Target, a dinitrogenase iron-molybdenum cofactor biosynthesis domain-containing protein from Piscirickettsiaceae: MKIAFSSPNGKTLAGHAGKCPGFVVMEVKEGDVTSSLRVKLAKDQVFSQLAGPLSALPEHPLQGIDKLVTKGCGEGLVRRLASDGIEVIVTDVDTPEAFMETLTKV

Starting nanobody, numbered sequentially: EVQLVESGGGLVQPGGSLTLSCAASGSIGMIIRMAWYRQAPGKKRELVAGISNAGRTKYADSVKGRFTISRDNAKNSVYLQMNSLRAEDTAVYYCAVKDIQNRDKYHWGQGTLVTVSS

Backbone model:
């Protein structure tokens, strides 16, 4: 499973996912984070600049993610990502690591 | 608001098996944790088993090796497979869920009775 976090600074979650130029992408297998990468988007790759679904853009750096975690996301983007099978999670949790703890703690 | 619908309780002989099910519906955020609790007459409610969104599990010592918790994230459902049932497993079993919006509180089901008796 791949999760993208809105995080221009690579450390804390940010809002405005549609205009966000930077993400942290984590891979998760059997509840364990197996990789964590910073991903920067070019101006024409920012979600608000896309005219079509992410699935139609095989070269997009966020191609293949299953979830987008952010402090804020417009309803239009939520609906567009849902059509690609991408769940948007809006949260007040401060960091990608703290969010991952909520998914793993029993 | 949030509704938890439990099923699968009933009367069973010692050594028998039951499967409990619980489905969450209504205005609920992403479910981060699901659990089964039980309360026997005259005792405090106790955790039986818990499962995280990522699939990590926890069991009470008294049920390890006999009970298995599982979840279906697409259906917002949690299951408890209870094998090798004993008289001391007799209790009302409660489904409990915690969502991302209210991480400090469980939502509770109304309970389903499990009776283990000859």
């Amino acid at each position: 499973m791949k999760i993208a976090f809105s995080s221009p600074n690579g450390k804390t979650l940010a809002g405005h996912a549609g205009k966000c130029p930077g993400f942290v992408v984590m891979e998760v297998k059997e509840g364990d984070v197996t990789s964590s990468l910073r991903v920067k988007l070019a101006k024409d790759q920012v979600f608000s600049q896309l005219a079509g679904p992410l699935s139609a853009l095989p070269e997009h750096p966020l191609q293949g993610i299953d979830k987008l975690v952010t402090k804020g996301c417009g309803e239009g983007l939520v609906r567009r990502l849902a059509s690609d099978g991408i769940e948007v999670i809006v949260t007040d949790v401060d960091t990608p690591e703290a969010f991952m703890e909520t998914l793993t703690k029993v | 608001e949030v509704q938890l619908v439990e099923s699968g309780g009933g009367l069973v002989q010692p050594g028998g098996s039951l499967t409990l099910s619980c489905a969450a519906s209504g205005s609920i955020g992403m479910i981060i944790r699901m659990a089964w609790y039980r309360q026997a007459p005259g005792k405090k409610r106790e955790l039986v088993a818990g499962i995280s969104n990522a699939g990590r599990t926890k069991y009470a010592d008294s049920v390890k090796g006999r009970f298995t918790i599982s979840r279906d994230n697409a259906k917002n459902s949690v299951y408890l497979q209870m094998n090798s049932l004993r008289a001391e497993d007799t209790a009302v079993y409660y489904c409990a869920v915690k969502d991302i919006q209210n991480r400090d509180k469980y939502h509770w089901g109304q309970g389903t009775l499990v009776t283990v008796s000859s």

All structures and binding effects here are computer predictions, not measurements.

## Variant 1

Binder I32 touches target T102, R56 forms a salt bridge with target D32, and K58 rests against target V106. What do I32T, R56Y and K58R do together?

Predicted binding is greatly reduced, and the starting design remains the parent. No reliable pose emerges, so loss of the charge pair is only one possible cause.

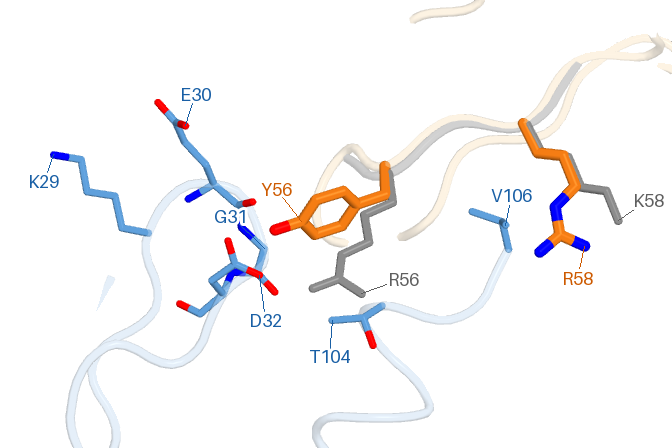
R56Y and K58R overlaid on the parent's pose near target D32 and V106, with old side chains gray, new ones orange and target residues blue. The close-ups each come from a single predicted structure, whose polar contacts are dashed; the text follows the consensus of the predictions, so the two can differ.

## Variant 2

Binder G29 has no steady partner, R33 hydrogen-bonds to target K105, and N53 and A54 make backbone hydrogen bonds with target L103. How do G29S, R33A, N53E and A54L fare?

Predicted binding is essentially unchanged, so the parent stays. L54 reaches target G31, while A33 gives up target K105; gains and losses may cancel.

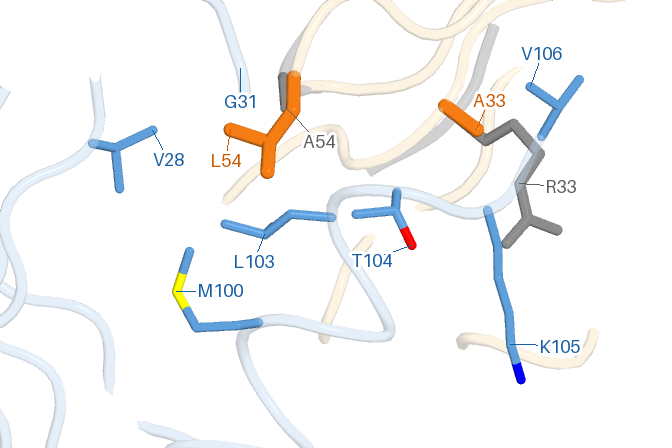
A54L and R33A beside target G31, L103, K105 and V106.

## Variant 3

Binder S52 hydrogen-bonds to the backbone of target L103 and T104, while I32, R33 and R103 engage target T102, K105 and D92, respectively. What follows from I32N, R33L, S52I and R103L?

The calculation strongly disfavors this variant and cannot place it reliably. Branched isoleucine may crowd the backbone that serine approached, though any of the edits could contribute.

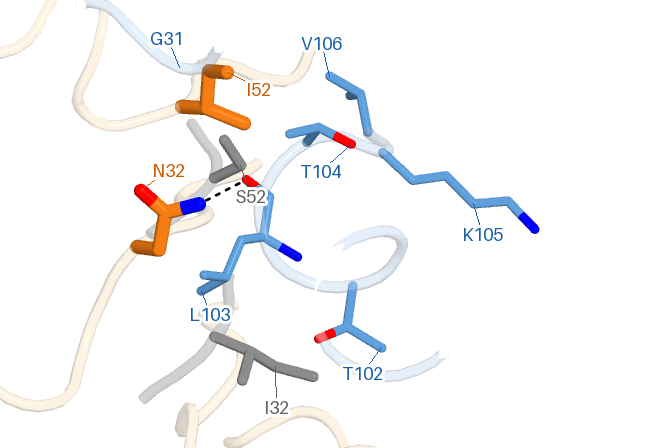
S52I and I32N near target T102, L103 and T104.

## Variant 4

R33H, N53H, R56Y and R103V replace residues contacting target K105, L103, D32 and D92, respectively. Where does predicted affinity go?

It is far lower, with no dependable pose. Removing the arginines that pair with the target's aspartates is a plausible cause.

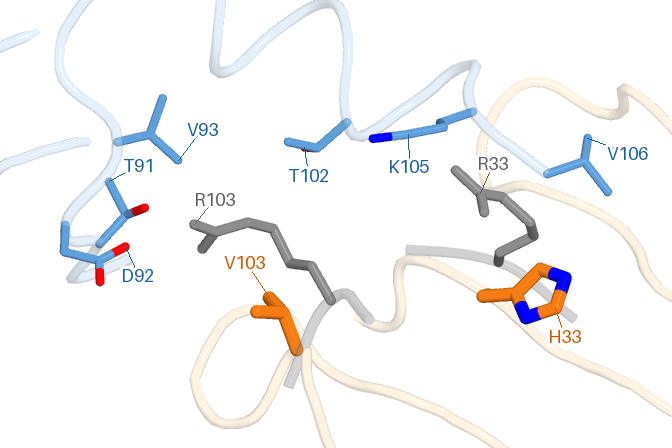
R33H and R103V with target D92, K105 and V106.

## Variant 5

Binder S52, A54 and R56 surround target T104, with S52 bonding to the target backbone and R56 pairing with target D32. What about S52A, A54L and R56N?

Predicted binding is improved, and this becomes the parent. A52 and N56 still touch T104 but lose those polar links. L54 spreads across target G31, L103 and T104, suggesting that added nonpolar burial outweighs the loss.

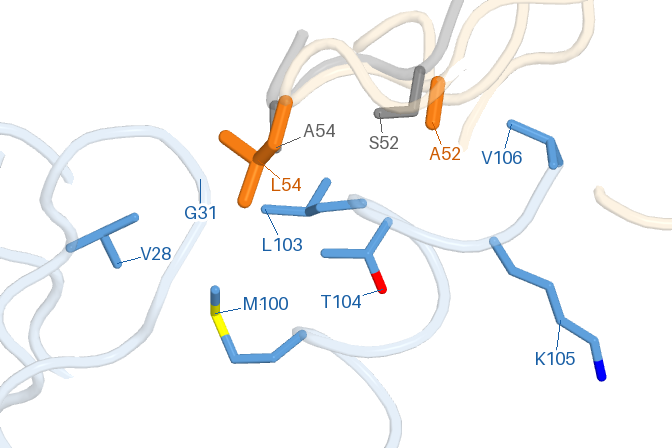
A54L and S52A against target V28, G31, L103 and T104.

## Variant 6

Binder N53 lies against target L103, and I100 against target F99 and T102. How does the calculation treat N53Y with I100L?

The pair is favored and carried forward. Y53 keeps the backbone bond to L103 while leaning on and hydrogen-bonding to target K67. L100 retains only F99, so tyrosine's longer reach seems the likelier explanation.

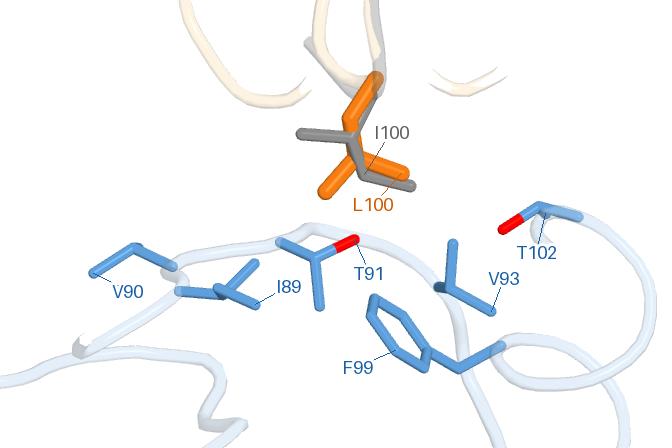
I100L near target T91, F99 and T102.

## Variant 7

Binder Y53 bonds to target K67, L54 covers the patch around target V28, N56 touches target T104, and T57 grazes target V106. What comes of Y53W, L54F, N56D and T57S?

Predicted affinity is about the same, and the parent is kept. W53 loses K67, but F54 adds target M1 and D56 bonds to the backbone of V106, perhaps in compensation.

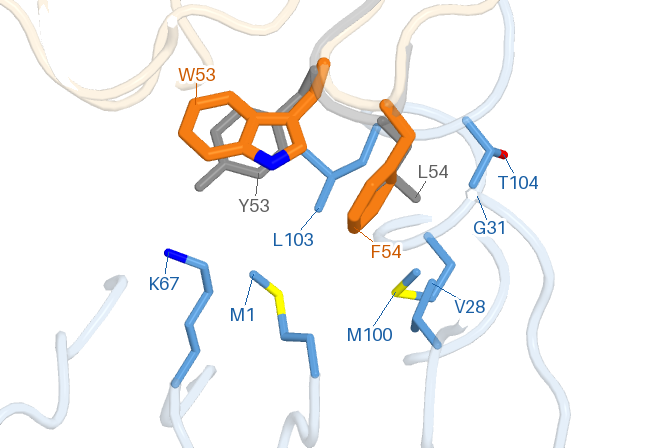
L54F and Y53W among target M1, V28, K67 and L103.

## Variant 8

Binder L54 sits against target V28, G31, L103 and T104, K58 against target V106, and L100 against target F99. What happens with L54N, K58G and L100H?

These edits are predicted to diminish binding sharply. N54 loses V28 and G31, and G58 hardly reaches V106. H100 gains a hydrogen bond to target T91, apparently too little to repay the lost packing.

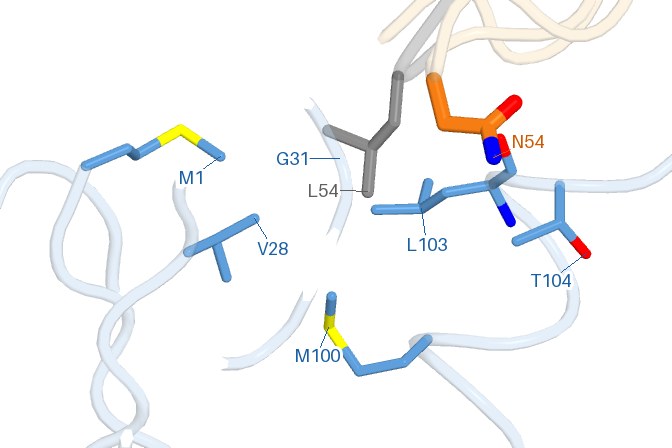
L54N facing target V28, G31, L103 and T104.

## Variant 9

Binder I32 meets target T102, I51 skims target V106, L100 contacts target F99, and R103 pairs with target D32's fellow aspartate, D92. How do I32V, I51V, L100D and R103K compare?

Predicted affinity is much lower. D100 leaves F99, K103 loses the salt bridge, and V32 only brushes the target. A carboxylate probably suits the nonpolar surface at F99 poorly.

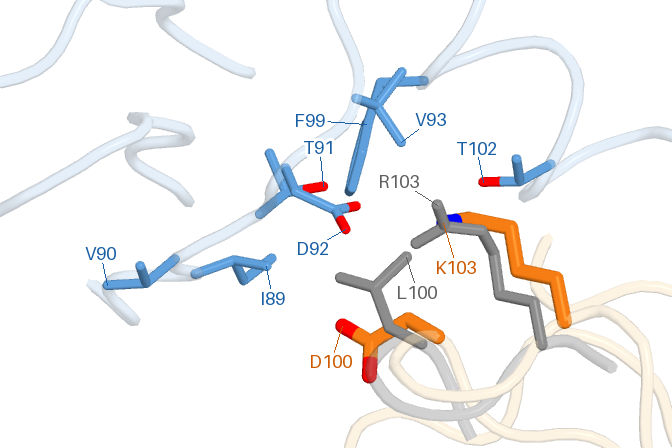
R103K and L100D near target I89, D92 and F99.

## Variant 10

R33F, A52Q and L54Y alter residues touching target V106, T104 and the V28 patch, respectively. What is their combined effect?

They are heavily disfavored by the calculation. Without a trustworthy pose, contacts cannot explain why, although glutamine may be too large for binder position 52.

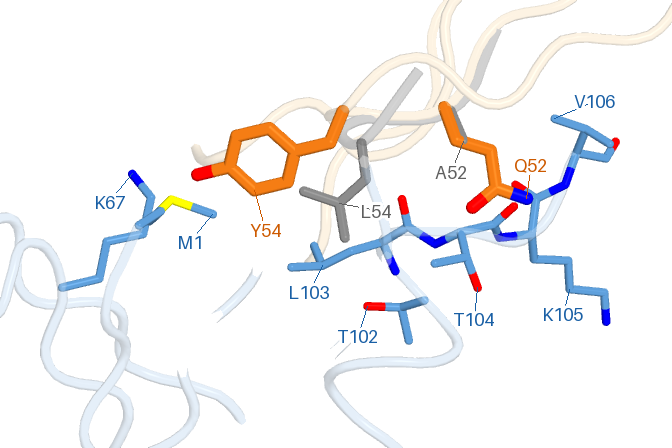
L54Y and A52Q overlaid on the parent's pose, near target M1, L103 and T104.

## Variant 11

Binder L54 makes a backbone bond with target L103, while N56 and K58 touch target T104 and V106. What do L54Y, N56D and K58R bring?

Predicted binding drops steeply. Y54 reaches target M1 and E30 but loses the backbone bond, and binder Y53 loses its hydrogen bond to target K67. Since variant 7 tolerates F54 with D56, tyrosine's extra hydroxyl may be what unsettles the loop.

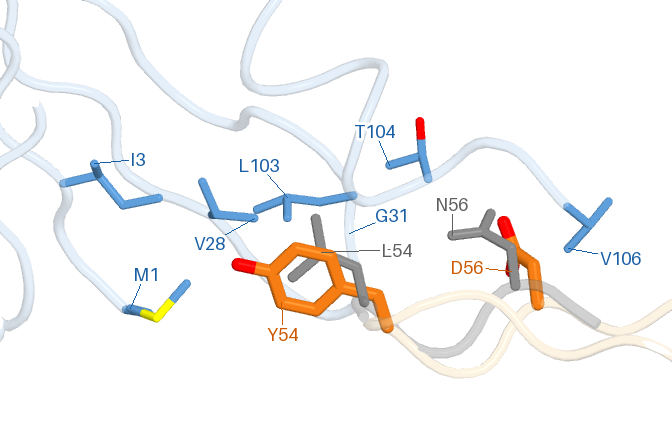
L54Y and N56D beside target M1, V28, L103 and V106.

## Variant 12

Binder M30 contacts target K67, I89 and L103, and R33 now bonds to target V106; binder G29 and Q101 lack steady partners. How do G29S, M30L, R33V and Q101K fare?

They are predicted to boost binding and pass into the new parent. V33 rests against V106, L30 makes only glancing contact, and S29 and K101 have no steady partners. The contacts do not explain the gain.

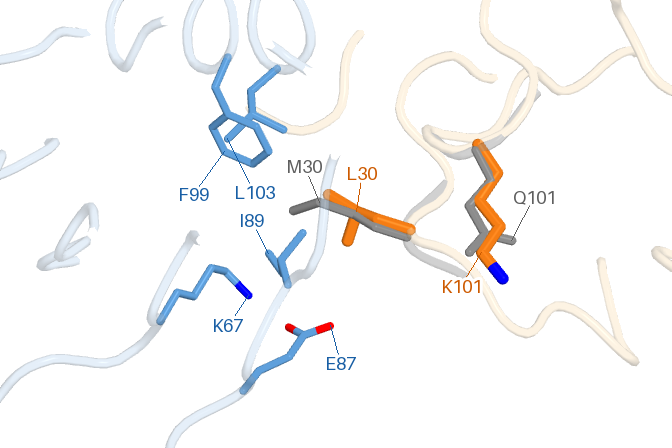
M30L and Q101K with target K67, E87, I89 and L103.

## Variant 13

Binder L30 skims target I89, Y53 and L54 hold target L103, and R103 pairs with target D92. What results from L30G, Y53R, L54Y and R103K?

Predicted affinity is far lower, and no convincing pose is found. R53 might be repelled by target K67, but Y54 and K103 also appear in earlier disfavored variants.

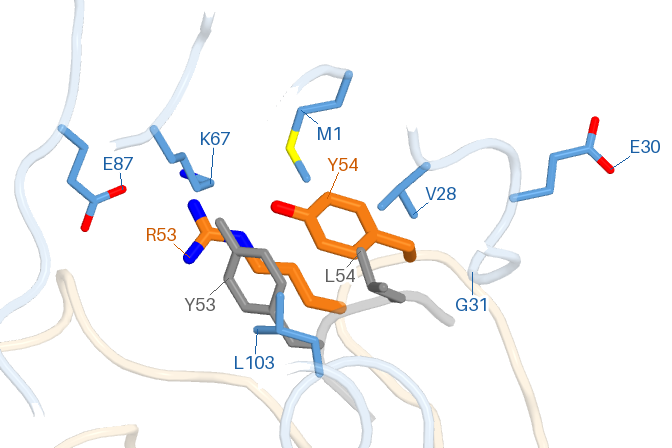
L54Y and Y53R near target V28, K67 and L103.

## Variant 14

Binder A52 and N56 both touch target T104. What if A52S and N56R restore the starting residues?

Predicted binding is about unchanged, and the parent stands. The bonds to the target backbone and the salt bridge to target D32 return, perhaps only repaying the cost of shedding water. This points to A54L as the useful edit in variant 5.

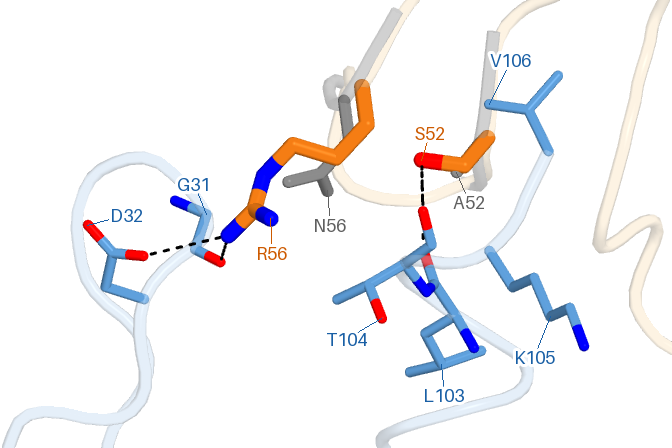
A52S and N56R beside target G31, D32, L103 and T104.

## Variant 15

Binder L100 now contacts target T91, F99 and T102. What happens when L100I joins A52S and N56R, the edits beside target T104?

The calculation shows no clear preference, so nothing is adopted. The same polar bonds return, and I100 keeps F99 and T102. The isomers look interchangeable, supporting N53Y as the source of the gain in variant 6.

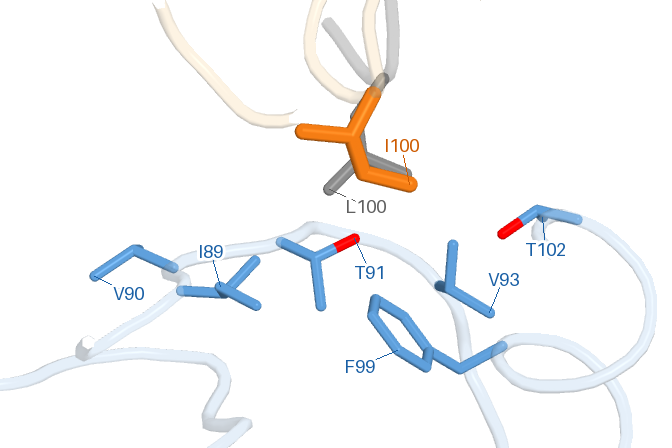
L100I facing target T91, F99 and T102.

## Variant 16

I32L, L54R, K58R and L100Y replace residues against target T102, the V28 patch, V106 and F99, respectively. Which way does predicted affinity move?

It stays roughly level, and the parent is retained. R54 keeps the bond to target L103 and adds others to the backbone of target G31 and M100, while Y100 bonds to target V90. These may offset lost links to target K67 and D92, with arginine's long stem standing in for leucine.

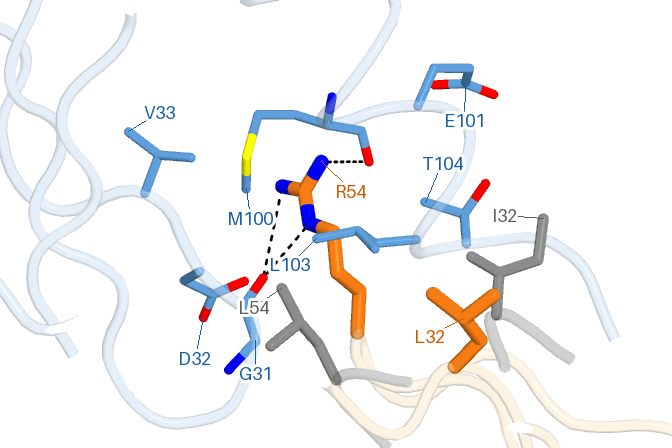
L54R and I32L near target G31, M100, L103 and T104.

## Variant 17

Binder Y53 and L54 both bond to the backbone of target L103, with their side chains reaching target K67 and V28. What do Y53L and L54G do?

Predicted binding is severely reduced. The pose shifts, and both residues leave L103 for the area around target E30. The larger side chains probably help keep the backbone pairing in register.

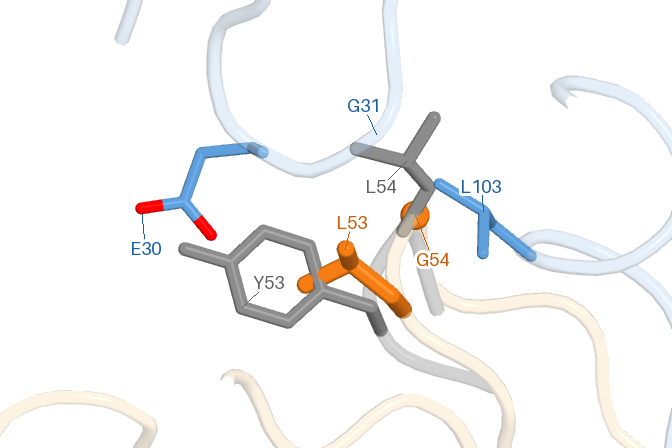
L54G and Y53L near target E30, G31 and L103, with the parent overlaid on the new pose.

## Variant 18

Binder L30 brushes target I89, I32 touches target T102, and Y53 bonds to target K67. How does the calculation judge L30A, I32S and Y53E?

They are strongly disfavored. A30 loses contact, S32 scarcely reaches T102, and E53 keeps target L103 but misses K67 despite its opposite charge. Binder L100 also leaves target F99, so thinner packing is a likely cause.

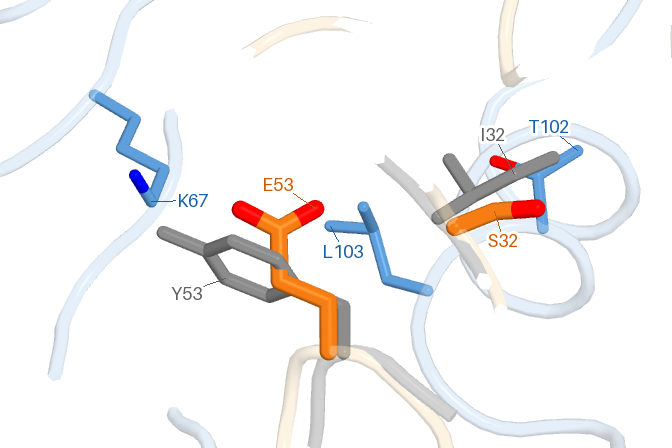
Y53E and I32S with target K67, T102 and L103.

## The resulting design

Variant 12 is the best overall, with predicted affinity far higher than the start. It carries G29S, M30L, R33V, S52A, N53Y, A54L, R56N, I100L and Q101K.

Final sequence: EVQLVESGGGLVQPGGSLTLSCAASGSISLIIVMAWYRQAPGKKRELVAGIAYLGNTKYADSVKGRFTISRDNAKNSVYLQMNSLRAEDTAVYYCAVKDLKNRDKYHWGQGTLVTVSS

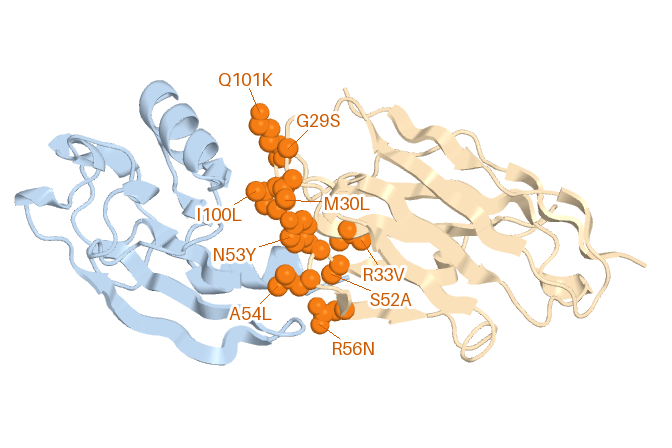
The final complex, with the target pale blue, the binder pale orange and side chains that differ from the start as orange spheres.

## What this target wants

The predictions favor a CDR2 whose positions 53 and 54 pair with the backbone of target L103 and carry substantial side chains. Tyrosine at 53 reaches target K67, and leucine at 54 covers target V28, G31 and T104. Phenylalanine and arginine are tolerated at 54 alongside other edits. Binder position 52 appears to need a small residue, alanine or serine, while 56 accepts asparagine or arginine.

Around this core, the predictions favor isoleucine or leucine at binder position 32, V33 and K58 against target V106, leucine or isoleucine at 100 against target F99, and R103 opposite target D92.

On the binder, they argue against bulk at 52; glycine, asparagine or tyrosine at 54; smaller residues at 32; aspartate or histidine at 100; and replacing R103. Each warning is an inference from combined edits. Extra hydrogen bonds and salt bridges alone do not reliably raise predicted affinity.